A protein surface rich in arginine and lysine poses an awkward chemical problem. Its long, charged side chains are flexible and comfortable in water, so a binder has to repay the cost of pinning them down and displacing that water. Here the surface belongs to a KorA-like protein from Pseudomonadota, and the binder is an antibody Fv.

The target sequence: MTKRDFEAAVKRLQISERGIDMARRVLVGGEAQSLVATDYGVTLGAVTHQVSRVWRTYVDALEVPPDHERVSAVLPKDKAEIVRTWERDSRRNR

The starting design: VH: QVQLVQSGAEVKKPGASVKVSCKASGYTFTSRNLHWVRQAPGQGLEWMGWIDLEDGDTNYTQMFQGRVTMTRDTSISTAYMEVSRLRSDDTAVYYCARGPGDDGEGDTEDVWGKGTTVTVSS VL: QSALTQPPSASGSPGQSVTISCTGTSSDGERYNEVSWYQQHPGKAPKLMIYEDSKRPSGVPDRFSGSKSGNTASLTVSGLQAEDEADYYCSSLNSKGKGVFGGGTKLTVL

The two are predicted to dock like this:
């Protein structure tokens, strides 16, 4: 998740500064949730909860044009790169 | 004990300003945004704005843009809300409120001040 | 236009269930995010009953439940009791991070 997309999502949440920091480290920084949980002295579930709130808010804010739909798949790496290219090209006209 | 203690009632004339204080105790003051909400007699709740107590960023409803200022002094755990150019229809109870947290601290209750009555009359 | 629309009143007899709706209205496709529900008795500060669409704060009885589907949130009060007679407000943040309250619903216990 980009830093810009993260900041837009948290603007729409009543979330504590600690919750924001935990979610940022995971979603923008790419850190493991277990590491973040240890550093803040909270359960893994507490970190997962905040990450999920921010992610859901981000996903719900994405526009889905009438002739598009959102999909999720596990693919071979070469196919996954093709799908990422298709997604990027689809977003450029927005 | 978690509390928000507001300043006392105010009586003002039209055109004046009012500044209401909200002192927090029993929790880390900057850990959550603080909201200001008002309620005119016999009316519903009206959101005025929020302040990020850590960095001082604010977000006001459009109706109050240019008339409301929200500030804080982190050294005394106190937030302030000032309304300028008061009109008679600004007569209301003004609340400060902290929303609930669910970030592993275990405190899921919201906290409201008891309200500050502001009466604007000629 | 960003607004949360509630019915102005609702009623039920003791022991029944009542559902109060809260619908976001927007001409530009704006979606409201997590919905909260507040109870207010006369002369008192509001009290949070539901946050994050369906969660209850500590001390709120489980006969209060919340849900959200699309741009409509619902508060259901089951096992209705006399002390549930109050005003109820939904609230959310819009896409610009501004708070909004619904117009309120006066719940009467018959």
């Amino acid at each position: 998740m980009t830093k810009r997309d993260f900041e837009a999502a948290v603007k729409r949440l009543q979330i504590s500064e600690r919750g924001i920091d935990m979610a940022r480290r995971v979603l923008v920084g790419g850190e493991a949730q277990s590491l973040v949980a240890t550093d803040y002295g909270v359960t893994l579930g507490a970190v997962t909860h905040q990450v999920s709130r921010v992610w859901r808010t981000y996903v719900d804010a994405l526009e889905v044009p009438p002739d598009h739909e959102r999909v999720s798949a596990v693919l071979p790496k070469d196919k996954a790169e093709i799908v990422r290219t298709w997604e990027r090209d689809s977003r450029r006209n927005r | 004990q978690v509390q928000l203690v507001q300043s006392g009632a105010e009586v003002k004339k039209p055109g004046a300003s009012v500044k209401v204080s909200c002192k927090a105790s029993g929790y880390t003051f900057t850990s959550r945004n603080l909201h200001w909400v008002r309620q005119a007699p016999g009316q519903g709740l009206e959101w005025m704005g929020w302040i990020d107590l850590e960095d001082g960023d604010t977000n006001y409803t459009q109706m109050f843009q240019g008339r409301v200022t929200m500030t804080r002094d982190t050294s005394i755990s106190t937030a302030y809300m000032e309304v300028s150019r008061l009109r008679s229809d600004d007569t209301a109870v003004y609340y400060c409120a902290r929303g609930p947290g669910d970030d592993g601290e275990g405190d899921t209750e919201d906290v409201w001040g008891k309200g500050t009555t502001v009466t604007v009359s000629s | 236009q960003s607004a949360l629309t509630q019915p102005p009143s609702a009623s039920g007899s003791p022991g029944q269930s009542v559902t109060i709706s809260c619908t976001g209205t927007s001409s530009d496709g704006e979606r409201y995010n997590e919905v909260s529900w507040y109870q207010q008795h006369p002369g008192k500060a509001p009290k949070l009953m539901i946050y994050e669409d369906s969660k209850r704060p500590s001390g709120v009885p489980d006969r209060f439940s919340g849900s959200k589907s699309g741009n409509t949130a619902s508060l259901t009060v089951s096992g209705l009791q006399a002390e549930d007679e109050a005003d109820y407000y939904c609230s959310s943040l819009n896409s610009k991070g501004k708070g909004v309250f619904g117009g309120g619903t006066k719940l009467t216990v018959l």

Antibody residues are marked HC or LC for the heavy or light chain and numbered sequentially along each; unmarked residues belong to the target. Each mutant is built from, and compared with, the best design so far, called the incumbent. All structures and outcomes are computed predictions, untested by experiment.

## Edits in two loops

What happens when HC Pro100 to Leu and HC Asp102 to Asn join LC Arg31 to Ile and LC Tyr32 to Asp? The mutant is expected to be a much weaker binder. In the starting design, HC Asp102 and LC Arg31 make backbone hydrogen bonds to Gln50 and Arg12, respectively, while HC Pro100 grazes Gln14 and LC Tyr32 grazes Arg12. The mutant cannot be placed reliably, and no single edit can be blamed.

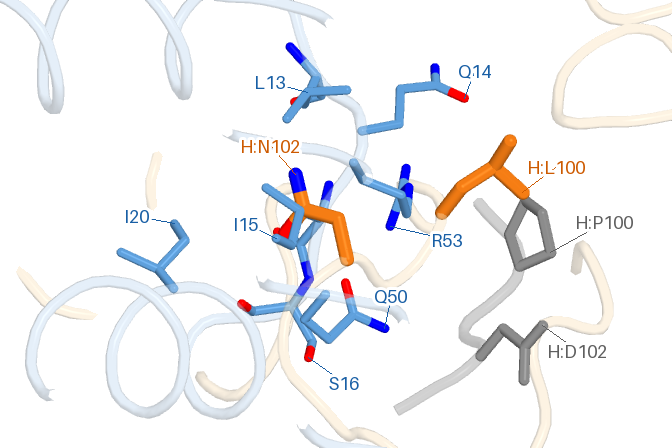
HC Asp102 to Asn and HC Pro100 to Leu are overlaid on the incumbent's pose, with old side chains gray, new ones orange and target residues, including Gln14 and Gln50, blue. Throughout, dashed lines are the polar contacts of just the one model drawn; the discussion ignores those that don't recur across predictions.

## Serine at LC 94

Does LC Asn94 to Ser matter? It does, giving what is expected to be a weaker binder. This CDR-L3 asparagine only brushes Arg12, and the mutant's placement is uncertain, so the contacts do not explain the loss.

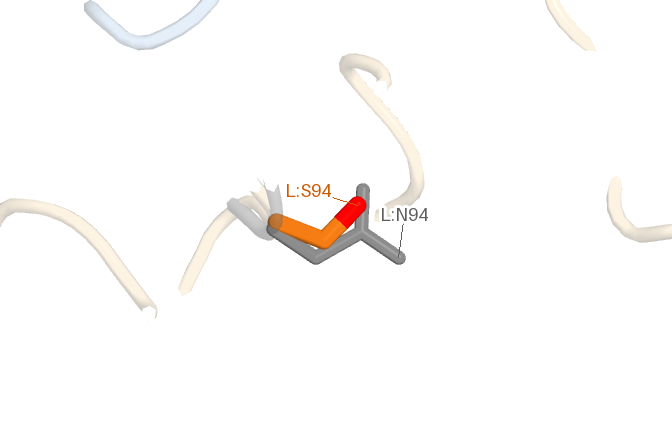
LC Asn94 to Ser is overlaid on the incumbent's pose, with no target residue close enough to draw.

## The base of CDR-H3

What about HC Asp110 to Ser? This mutant is expected to be a stronger binder and becomes the incumbent. Neither side chain makes lasting contact with the target, but HC Pro100 now rests against Gln14. Removing a charge at the loop's base may help it settle.

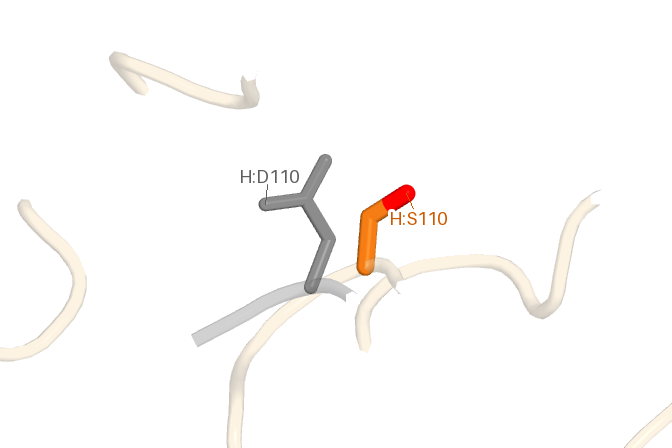
HC Asp110 to Ser is shown, with no target residue in drawing range.

## Threonine in CDR-H1

How does HC Arg32 to Thr fare? A weaker binder is expected. The arginine lies against Ser16, whereas the shorter threonine only skims Gln14 and Ser16. HC Ser31 also loses its backbone hydrogen bond with Glu17, and HC Asp103 lets go of Ser16, suggesting that the arginine helps position its neighbours.

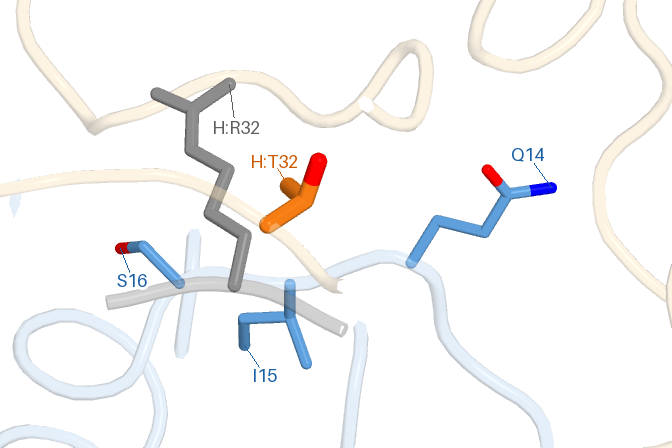
HC Arg32 to Thr appears beside Gln14, Ile15 and Ser16.

## Proline in CDR-L1

What follows from LC Glu34 to Pro? The result is expected to be a far weaker binder, with no dependable bound structure. The glutamate sits against Leu13 and forms salt bridges with Arg53 and Arg56. Losing its charge probably deprives those arginines of a partner, and proline may also distort the backbone.

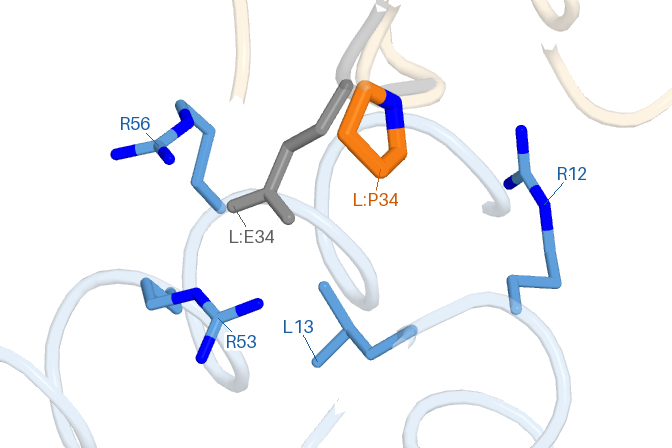
LC Glu34 to Pro is overlaid on the incumbent's pose near Leu13, Arg53 and Arg56.

## A pair of rings

How do HC Asp102 to Tyr and LC Asn33 to His work together? They are expected to make a much weaker binder. In the incumbent, HC Asp102 has a backbone hydrogen bond to Gln50, and LC Asn33 hydrogen bonds to Thr57 and the Arg12 backbone. Bulky rings may not fit this arrangement, though the mutant gives no trustworthy pose to check.

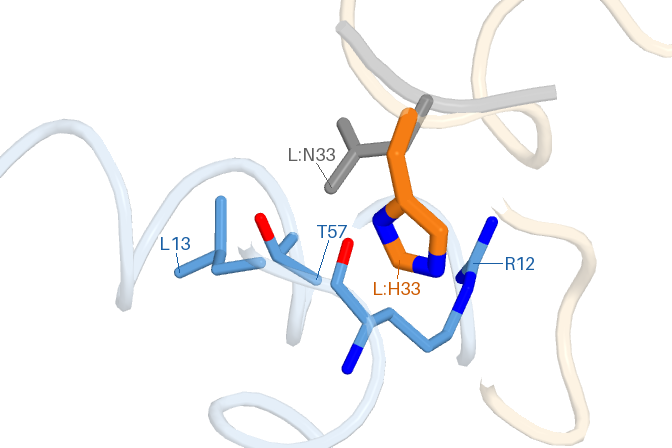
LC Asn33 to His is overlaid on the incumbent's pose beside Arg12, Leu13 and Thr57.

## Redistributing acids

What comes of HC Asp103 to His, HC Gly104 to Tyr, LC Asn33 to Glu and LC Gly97 to Asp? A far weaker binder is expected, and its position is unresolved. The edits replace an aspartate that engages Ser16 and pairs with Arg18, along with the asparagine linking Arg12 and Thr57. They also enlarge glycines that skirt Arg18 and Ala46 (HC) and Lys11 and Arg12 (LC). Extra negative charge is apparently not enough, even against a basic surface.

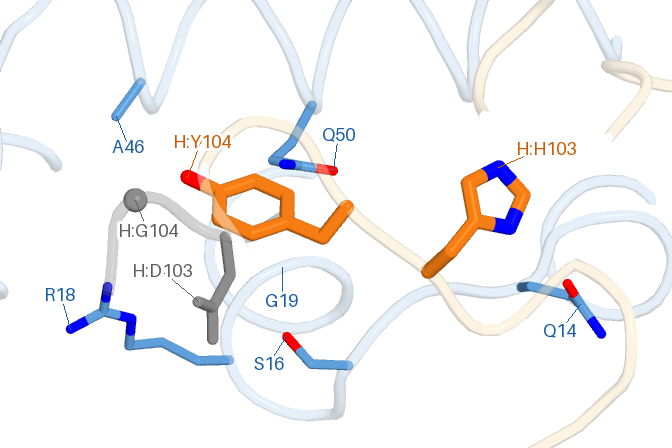
HC Asp103 to His and HC Gly104 to Tyr are overlaid on the incumbent's pose near Ser16, Arg18, Ala46 and Gln50.

## Valine in CDR-L3

Does LC Ser95 to Val change anything? The mutant is expected to bind about as well, and the incumbent stays. Valine leans on Arg12, which serine hardly reaches, but HC Asp103 loses its salt bridge and backbone hydrogen bond to Arg18. The gain and losses may cancel.

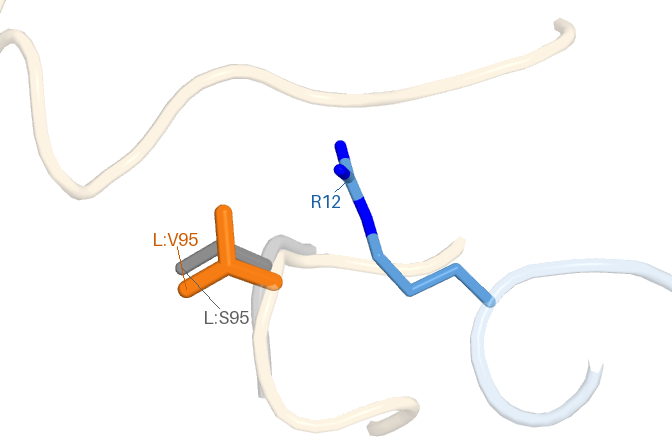
LC Ser95 to Val is shown with Arg12.

## Two smaller side chains

What if LC Glu52 to Asp accompanies LC Ser95 to Ala? This is expected to be a much weaker binder, with no reliable placement. LC Glu52, in CDR-L2, hydrogen bonds to His49 and lies against Arg53 in a salt bridge, while LC Ser95 merely brushes Arg12. Aspartate keeps the charge but is one carbon shorter, so lost reach is a plausible cause, although the edits are not separated.

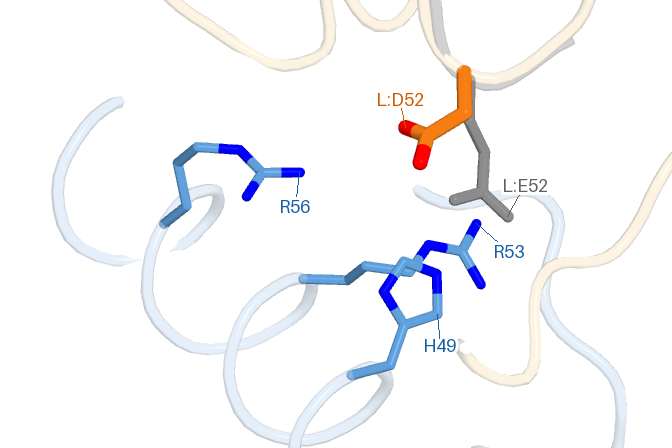
LC Glu52 to Asp is overlaid on the incumbent's pose beside His49, Arg53 and Arg56.

## Glutamates and a leucine

Where do HC Glu54 to Ile, HC Glu105 to Arg, LC Glu34 to Ile and LC Leu93 to Phe lead? The mutant is expected to be a far weaker binder and has no clear pose. It removes a likely repulsion between HC Glu54 and Glu17, but also the acids pairing with Arg18 (HC Glu105) and with Arg53 and Arg56 (LC Glu34). Phenylalanine may additionally crowd the spot where LC Leu93 meets Arg12, Leu13 and Gln14.

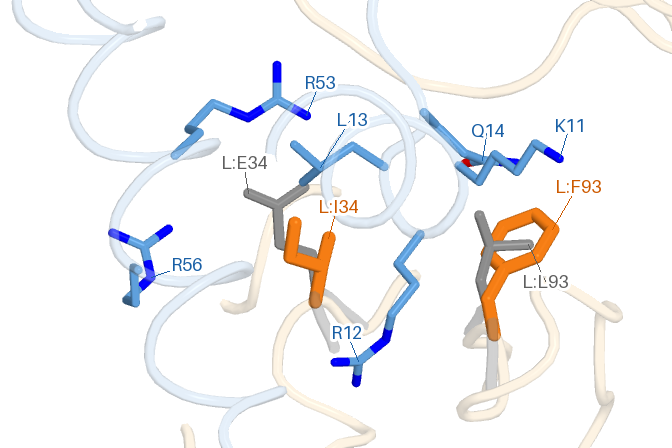
LC Leu93 to Phe and LC Glu34 to Ile are overlaid on the incumbent's pose near Arg12, Leu13, Arg53 and Arg56.

## Two edits within CDR-H3

What do HC Gly101 to Val and HC Asp107 to Lys bring? Together they are expected to give a stronger binder, and both carry forward. Glycine only grazes Gln14, whereas valine nestles against Gln14, Ile15 and Ser16. HC 107 has no stable target contact either way.

The pose shifts too: HC Thr30 takes over from HC Ser31 in bonding to the Glu17 backbone, and HC Asp52 moves away from that acid. HC Arg32 leaves Ser16 to pair with Glu7, though near the like-charged Lys11. Valine's packing is an appealing explanation, but the lysine could contribute indirectly.

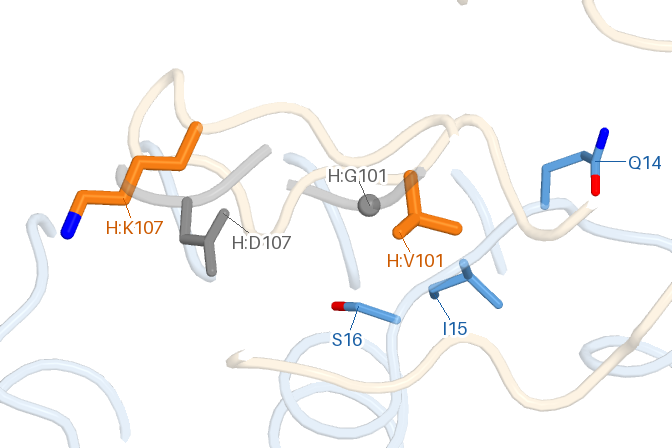
HC Gly101 to Val and HC Asp107 to Lys appear with Gln14, Ile15 and Ser16.

## Charge and shape together

How does the site respond to HC Glu54 to Lys, HC Gly104 to Asp, LC Leu93 to Met and LC Gly97 to Ala? A stronger binder is expected, making this the incumbent. HC Lys54 turns a like-charge encounter with Glu17 into a salt bridge. HC Asp104 pairs with Arg18, where glycine only skimmed Ala46 and Gln50.

LC Met93 trades the leucine's contacts with Leu13 and Gln14 for Arg12, and LC Ala97 fits against Lys11 and Arg12. Some contacts go, including the bond from LC Lys55 to His49. Better charge matching and packing probably outweigh these losses, but credit belongs to the set.

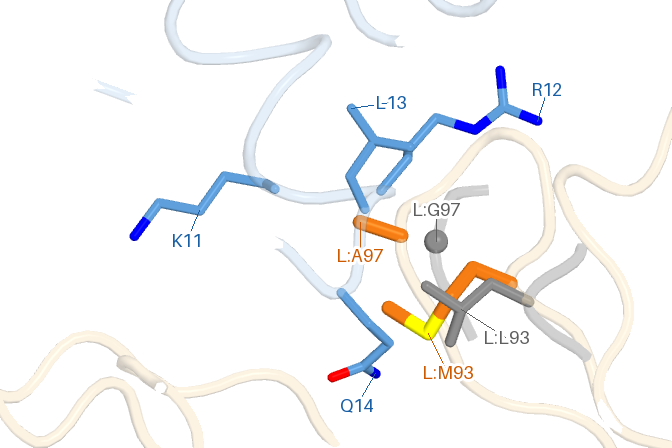
LC Leu93 to Met and LC Gly97 to Ala are shown along Lys11, Arg12, Leu13 and Gln14.

## LC 94 with new neighbours

How does LC Asn94 to Ser behave now? Predicted binding is essentially unchanged, so the incumbent stands. Both residues make a backbone hydrogen bond to Arg12, which may make the side chain less important here. Elsewhere, HC Arg32 regains Glu7 while LC Asn33 loses Thr57.

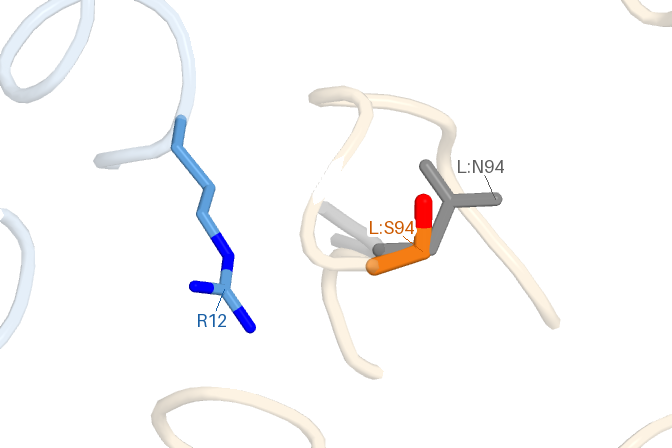
LC Asn94 to Ser appears beside Arg12.

## Proline in CDR-H2

What does HC Leu53 to Pro do? It is expected to produce a much weaker binder that cannot be positioned with confidence. The leucine has no persistent target contact, so lost contacts offer no explanation. Proline may reshape the loop carrying HC Lys54.

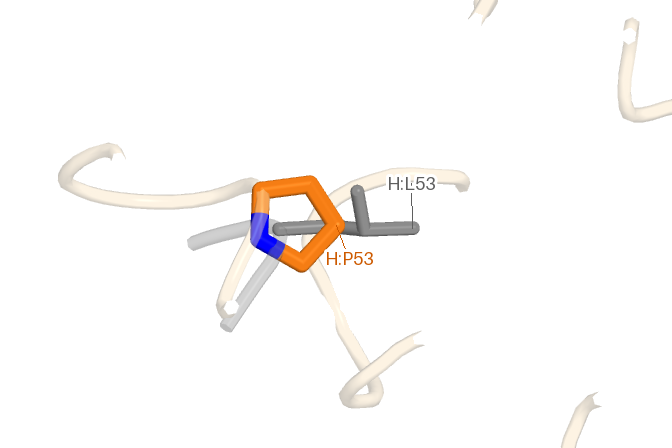
HC Leu53 to Pro is overlaid on the incumbent's pose, with no target residue near enough to show.

## Lysine in CDR-H1

What is the effect of HC Asn33 to Lys? The mutant is expected to be a stronger binder and takes over as incumbent. Asparagine has no steady partner on the target, but lysine lies along Lys11 and hydrogen bonds to the backbone of Lys11 and Leu13. Its length probably lets it reach carbonyl oxygens, which can welcome a positive group even on a basic surface. Meanwhile, HC Asp104 leaves Arg18 and rests on Ala46, and HC Asp103 gains a backbone hydrogen bond to Arg18.

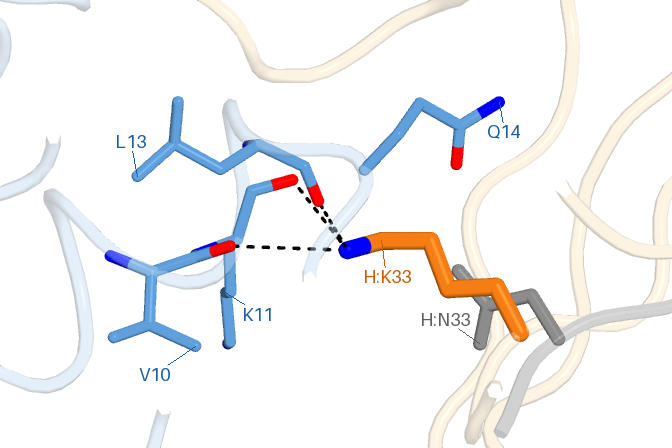
HC Asn33 to Lys is shown with Val10, Lys11, Leu13 and Gln14.

## Revisiting LC 94

With HC Lys33 in place, what does LC Asn94 to Ser do? A comparable binder is expected, and the edit is not kept. Serine loses the backbone hydrogen bond to Arg12, and LC Asn33 loses its bond to that residue too. New salt bridges from HC Asp52 and HC Asp55 to Lys11 may compensate.

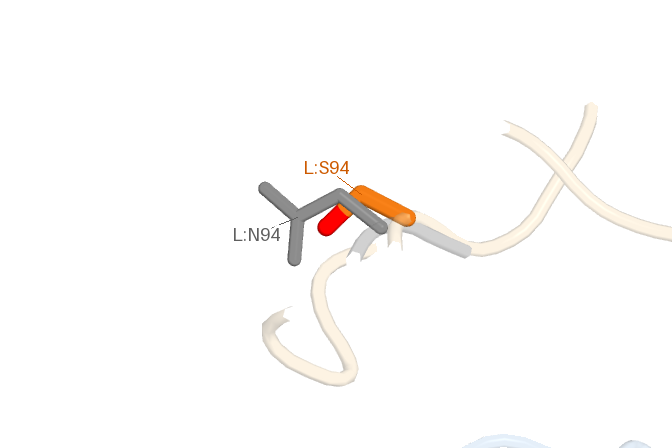
LC Asn94 to Ser is shown without target residues, none being close enough.

## Glutamine at HC 101

How does HC Val101 to Gln compare? It is expected to be a weaker binder. Both side chains touch Ile15 and Ser16, but HC Gly99 and LC Met93 lose contacts with Gln14, even as HC Arg32 gains Glu7 and Ile20. Compact, nonpolar valine may seat the loop better than flexible, polar glutamine.

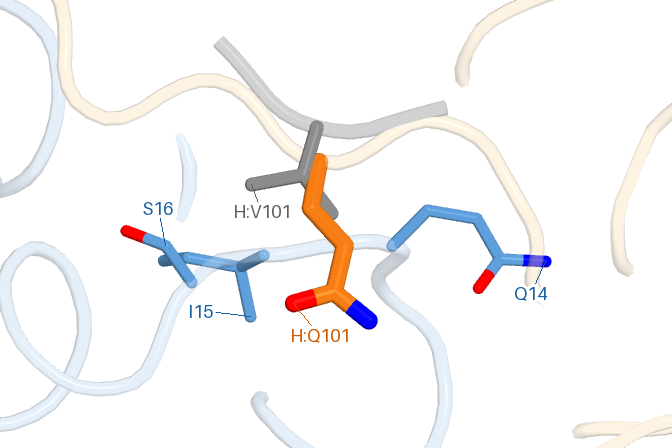
HC Val101 to Gln appears beside Gln14, Ile15 and Ser16.

## Familiar edits combined

What happens when HC Leu53 to Pro meets LC Asn94 to Ser? A weaker binder is expected, so the incumbent remains. HC 53 still has no lasting target contact, and LC Ser94 keeps the backbone bond to Arg12. The bond to the Glu17 backbone reverts from HC Thr30 to HC Ser31, and HC Asp52 again approaches that acid, perhaps unfavourably. The contacts do not show why the drop is smaller than with proline alone on an earlier incumbent.

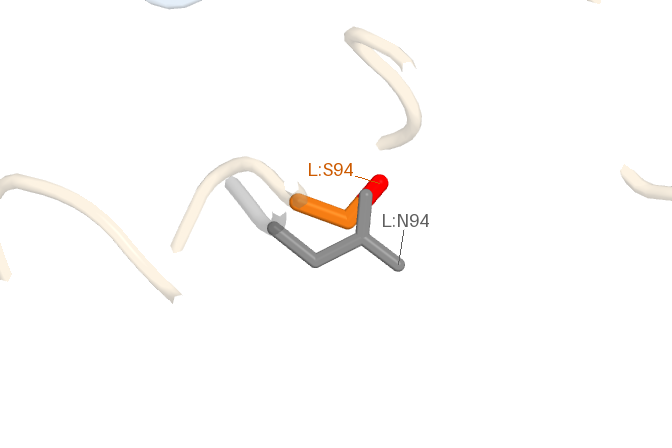
LC Asn94 to Ser is pictured, with no target residue within drawing distance.

## What this target wants

The best design overall is the HC Asn33 to Lys mutant: VH: QVQLVQSGAEVKKPGASVKVSCKASGYTFTSRKLHWVRQAPGQGLEWMGWIDLKDGDTNYTQMFQGRVTMTRDTSISTAYMEVSRLRSDDTAVYYCARGPVDDDEGKTESVWGKGTTVTVSS VL: QSALTQPPSASGSPGQSVTISCTGTSSDGERYNEVSWYQQHPGKAPKLMIYEDSKRPSGVPDRFSGSKSGNTASLTVSGLQAEDEADYYCSSMNSKAKGVFGGGTKLTVL

It also carries HC Glu54 to Lys, HC Gly101 to Val, HC Gly104 to Asp, HC Asp107 to Lys, HC Asp110 to Ser, LC Leu93 to Met and LC Gly97 to Ala. Its interface is confidently modelled, and it is expected to be a much stronger binder than the start.

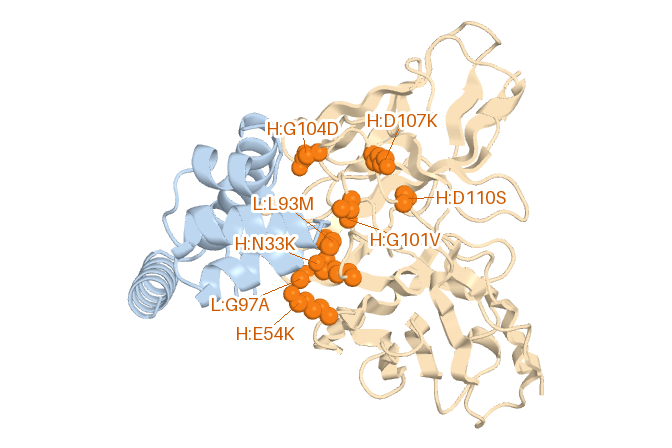
The final complex is shown with the target pale blue, the binder pale orange and side chains that differ from the start as orange spheres.

The predictions favor charges matched to their local partners. That means glutamate at LC 34 for Arg53 and Arg56, at LC 52 for His49 and Arg53, and at HC 105 for Arg18, but lysine at HC 54 opposite Glu17. HC Asp104 adds hydrogen bonds to His49 and Gln50.

Along the target's stretch from Lys11 to Ser16, they favor hydrogen bond donors that reach the backbone, namely HC Lys33 and LC Asn33, with nonpolar packing from HC Pro100, HC Val101, LC Met93 and LC Ala97. They also prefer arginine to threonine at HC 32, and serine to aspartate at HC 110.

The models argue against proline at LC 34 or HC 53 and glutamine at HC 101. With less certainty, since these edits come in groups, they also discourage shortening LC Glu52, replacing LC Asn33 or reversing the charge that faces Arg18.